The target is an acetyltransferase from Secundilactobacillus oryzae.

Target sequence: MTSQVLGIVLRKTGELIGCVGLYERMQDSGEPDANGRELGYMLSESAWSNGYMTEATAAIIRFAFEELRLERLYASCFEENLASMRILEKNGFQFVGQMTHSPIALFQPGQTEFFFELAFSDWQKSEKH

Starting minibinder: MIQGDRFVLALEERAKDGGSEESRDLARKLNALRTKKEIDIYPPSRDELAYMVQQYRNGRFAQ

All structures and effects described here came from computation, and none was measured in an experiment.

## Step 1: Four positions along the binder

L26->M + K37->E + Y42->I + F61->W made predicted binding stronger, and this became the parent sequence. In the binder's last loop, the larger W61 kept the old contacts with target I17, G18 and M42 through S44, and added L16. On helix 2, M26 additionally reached target L22. Binder E37 and I42 preserved their backbone hydrogen bonds, although I42 lost target L16. Broader hydrophobic packing may explain the gain, but no single edit can be credited.

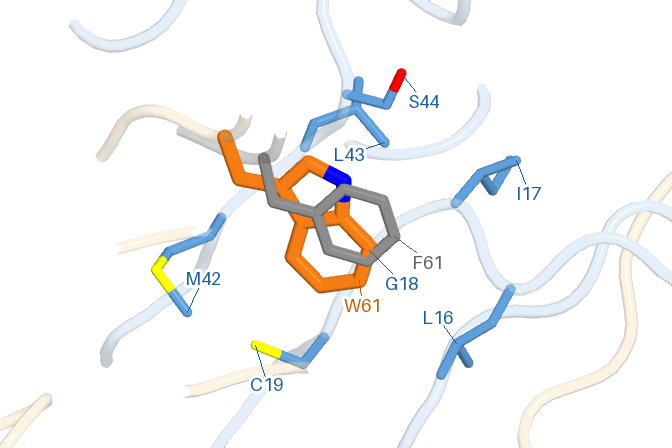
F61->W beside target L16 through C19 and M42 through S44, with the old side chain gray, the new one orange and target residues blue. Throughout, dashed lines are the polar contacts of just the one model drawn; the text counts only contacts that most of the models share.

## Step 2: Polar residues on helix 1

Q3->S + R6->K left predicted affinity about the same, so the parent sequence stayed. Binder S3 gained a backbone hydrogen bond to target E113. K6 retained the positive charge and the salt bridge to target E38 but stopped packing against Y23, so gains and losses may have cancelled.

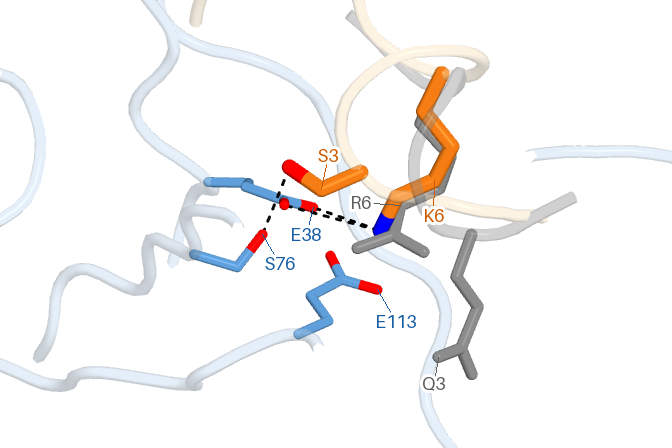
Q3->S + R6->K near target E38, S76 and E113, with the old binder superimposed on the new pose.

## Step 3: Helix 1 and the strand

With G4->Q + I41->Q, predicted affinity fell, and the pair was dropped. Binder position 4 only grazed the target either way. On the strand, Q41 still lay against target L6 and A56 and added a hydrogen bond to the A56 backbone. That bond may not have repaid the cost of burying an amide in a hydrophobic spot.

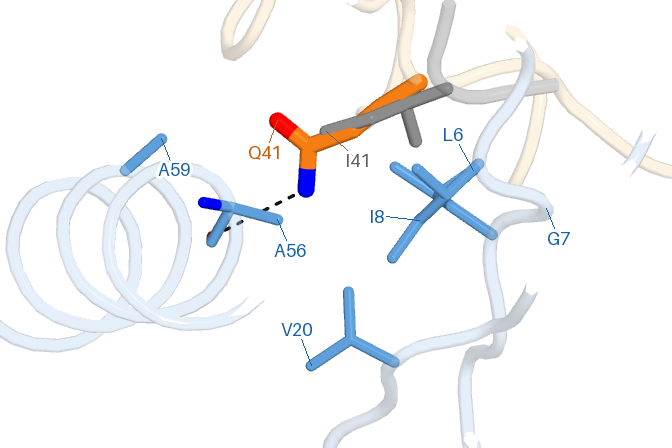
I41->Q among target L6, I8, A56 and A59.

## Step 4: Helices 2 and 3

S23->A + L49->R was level with the parent sequence by the score and was not kept. Binder position 23 just brushed target Q4 and L6 in both forms, and position 49 had no consistent contact, so neither apparently contributed much.

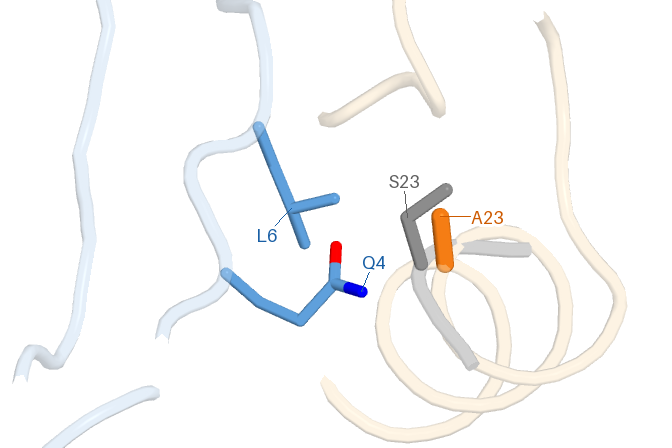
S23->A near target Q4 and L6.

## Step 5: Charges on helix 2

Predicted binding was weaker with E22->K + L30->E, and both were discarded. Binder E22 had hydrogen-bonded to target T2 and Q4, while L30 had packed against target L6, A59, I60 and F63. Neither replacement held a stable contact. A carboxylate is a poor match for that greasy patch, though either edit could have caused the decline.

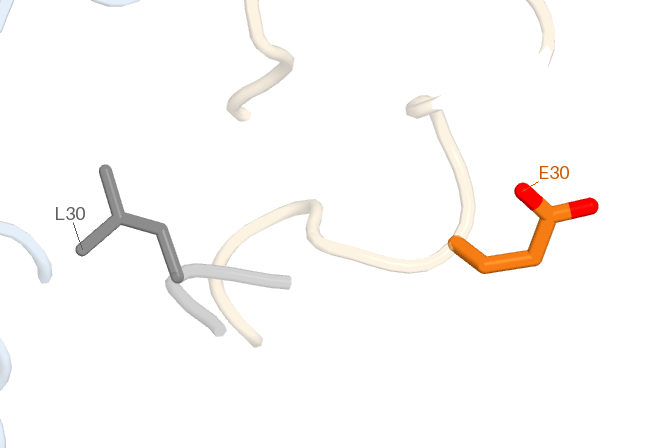
L30->E, with the old binder superimposed on the new pose and no target residue near enough to draw.

## Step 6: Helices 1 and 3

Q3->I + M52->S barely changed predicted affinity and was set aside. Binder I3 lost the glutamine's faint contacts, and the short S52 only skimmed target L16 and C19, where methionine had packed. New bonds from binder R6 to target S76 and E113 may have compensated.

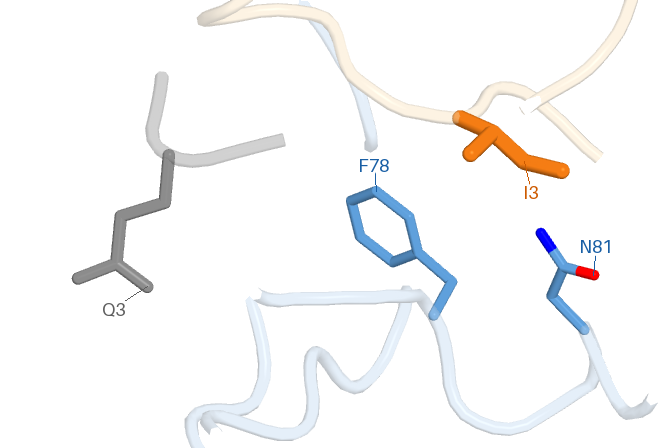
Q3->I with target F78 and N81, the old binder overlaid on the new pose.

## Step 7: Helix 2 and the following loop

L30->V + K36->V was superior by the score and became the parent sequence. Binder V30, smaller but still hydrophobic, kept all of leucine's partners. In the loop, V36 gave up a backbone hydrogen bond to target E55 but added packing against Y52, while binder T35 picked up a bond to E55. A snugger loop is one possible explanation.

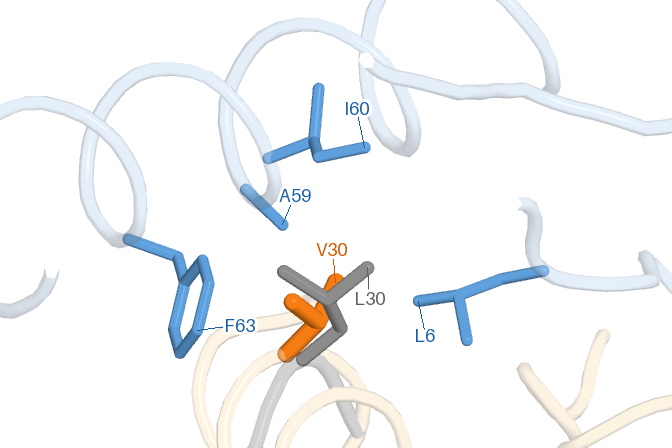
L30->V against target L6, A59, I60 and F63.

## Step 8: Helix 1 and the middle loop

Predicted affinity rose with A10->V + E38->T, and both were carried forward. The bulkier binder V10 touched target S3 as well as Y23. Binder T38 kept its backbone pairing with target R11 and its contact with Y52, and gained hydrogen bonds to E55. Replacing a negative charge near E55 with a hydroxyl plausibly helped, although it was not tested alone.

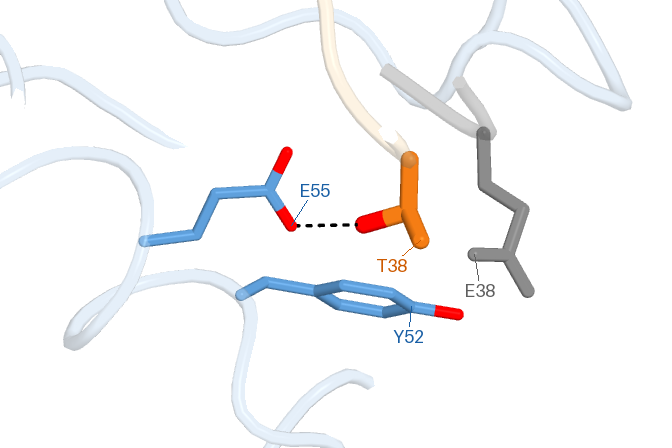
E38->T beside target Y52 and E55.

## Step 9: Middle loop and strand

T35->S + D40->Q gave essentially unchanged predicted binding, so the parent sequence remained. Binder S35 lost threonine's packing on target A59 and R62. Q40 exchanged a salt bridge with target R11 for packing against it and still paired with the V9 backbone, suggesting that the charge was dispensable.

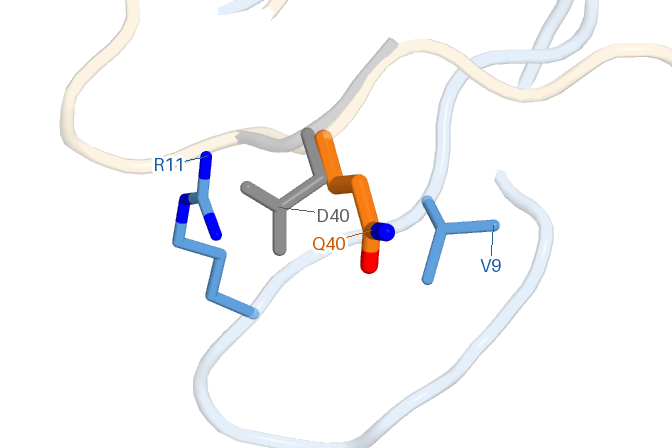
D40->Q next to target V9 and R11.

## Step 10: Positions 26 and 37

M26->Y + E37->D tied with the parent sequence by the score and was not adopted. Binder Y26 still covered target Q4, L6 and F63, trading M1 and L22 for L68, so a ring apparently fitted too. D37 kept the bonds to target R11 and E55, which used the binder's backbone.

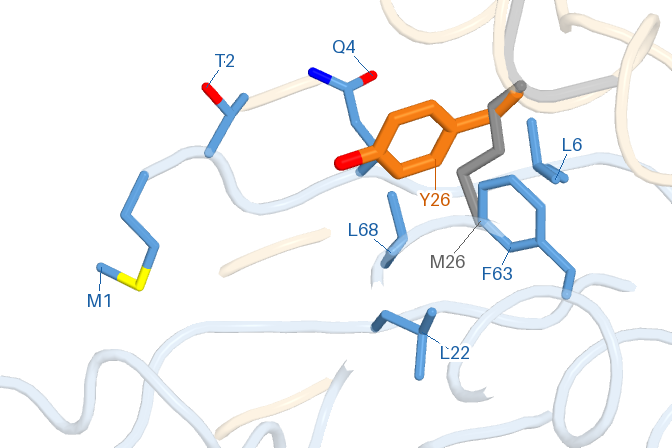
M26->Y among target Q4, L6, L22, F63 and L68.

## Step 11: N-terminus and strand

Predicted affinity held steady with I2->K + I39->V, and neither was retained. Binder K2 extended its packing from target F107 to H101 and Q108 and bonded to the F107 backbone. The shorter V39 lost target A56 but kept I8, Y52 and E55. The extra contacts at position 2 brought no net benefit in this pairing.

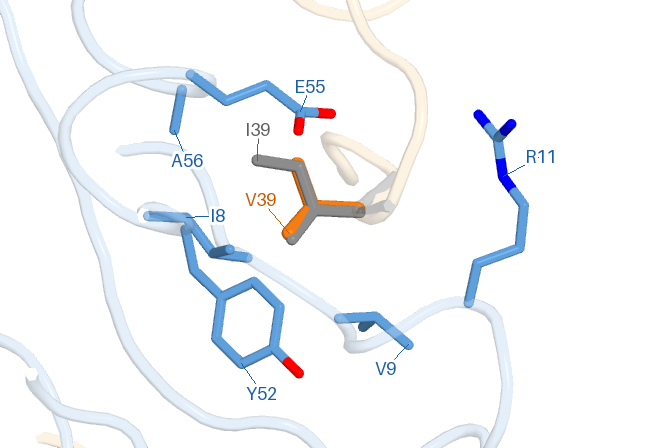
I39->V near target I8, R11, Y52, E55 and A56.

## Step 12: Neighbors on helix 1

G4->Q + D5->E strengthened predicted binding, giving a new parent sequence. Binder Q4 lightly touched target Y41 and M42, where glycine had no lasting contact, and E5 rested on target F107 as aspartate had. These contacts explain little, but both new residues favor helices and may have steadied this one. The result also pointed to I41->Q as the likelier problem in step 3.

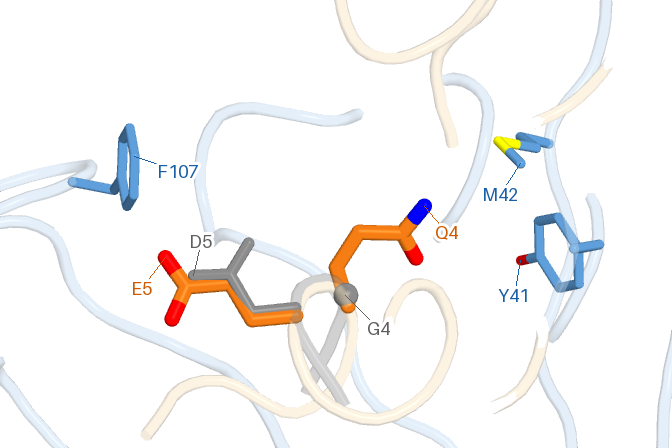
G4->Q + D5->E with target Y41, M42 and F107.

## Step 13: Helix 1 and the last loop

F7->V + A62->Y was inferior by the score and was rejected. Binder F7 had filled a broad site formed by target V5, C19 through G21, Y23 and G40 through M42, of which valine reached only Y23, G40 and M42. Binder Y62 kept its backbone pairing with target L43 and added contact with E45, so losing the F7 ring was the more probable cause.

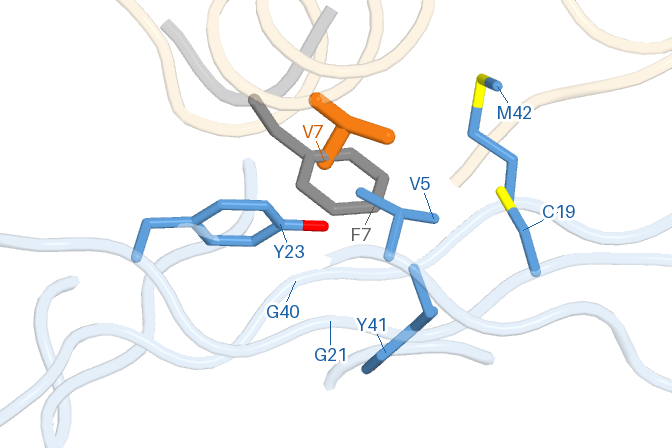
F7->V facing target V5, C19, G21, Y23 and G40 through M42.

## Step 14: Positions 22 and 26

E22->K + M26->L made predicted binding much weaker, and the parent sequence stood. Binder K22 lost the glutamate's hydrogen bonds to target T2 and Q4, while L26 no longer reached target L22. E22->K had also appeared in step 5, making it the main suspect, though it was never isolated.

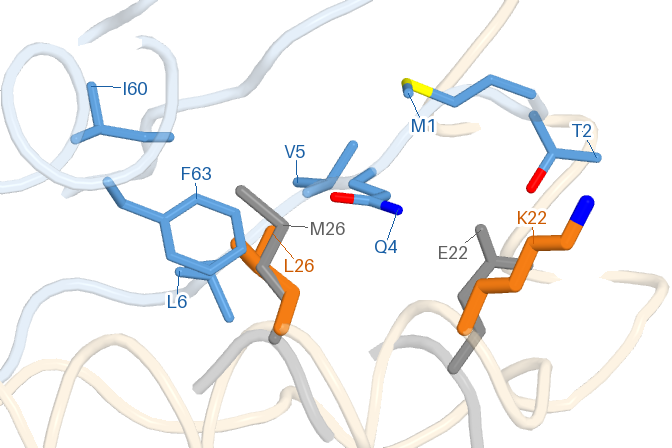
E22->K + M26->L near target T2, Q4, L6 and F63.

## Step 15: Loops flanking helix 3

With P44->Q + R60->H, predicted affinity fell sharply, so neither was kept. Binder position 44 shifted from target V5 and L6 to L6 and G7, while H60 preserved the backbone pairing with target E45. Such small contact changes do not explain the drop. Proline's rigidity may have helped position the adjoining strand.

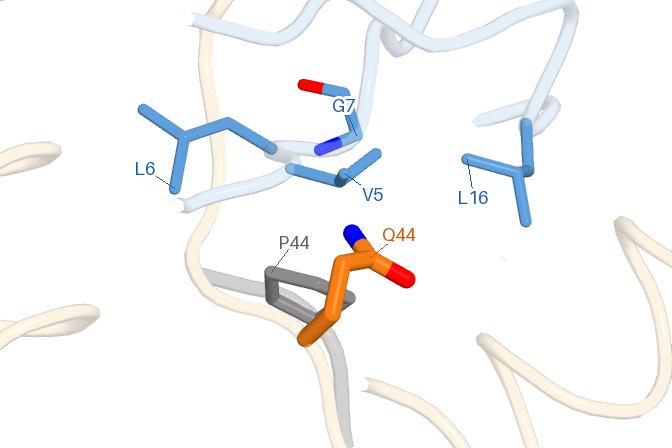
Target V5, L6, G7 and L16 around P44->Q.

## Step 16: Strand and C-terminus

I39->D + Q63->L was far inferior by the score and was discarded. Binder I39 had packed against target I8, Y52, E55 and A56, and Q63 had hydrogen-bonded to target S76 and N81. The variant could not be placed reliably, so its contacts are uncertain. Burying a negative charge beside E55 would probably be costly, as might losing the terminal amide.

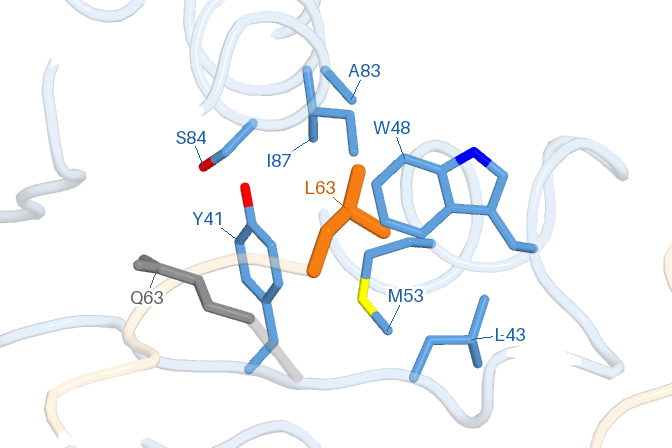
Q63->L with target Y41, L43, W48 and S84.

## What the predictions favor

The best design combined steps 1, 7, 8 and 12, and its predicted binding was much stronger than the starting minibinder's.

Final sequence: MIQQERFVLVLEERAKDGGSEESRDMARKVNALRTVETIDIIPPSRDELAYMVQQYRNGRWAQ

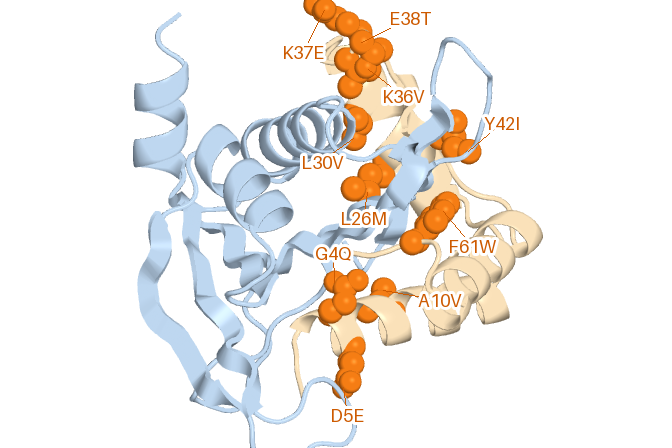
The final complex, with the target pale blue, the binder pale orange and side chains changed from the start as orange spheres.

The predictions favor a binder whose residues 38, 40 and 42 pair through their backbones with target R11, V9 and G7, with hydrophobic side chains at binder 39 and 41. Large aromatics suit binder 7 and 61, which cover the surface around target C19 and M42. The target's L6, I60 and F63 patch suits methionine or tyrosine at binder 26 and an aliphatic residue at 30. The favored polar residues are binder E22 facing target T2 and Q4, T38 beside target E55, and Q63 near target S76.

Since edits came in groups, the cautions are inferences: avoid charges at binder 30 and 39, an amide at 41, lysine at 22 and a small residue at 7, and be wary of replacing P44, R60 or Q63.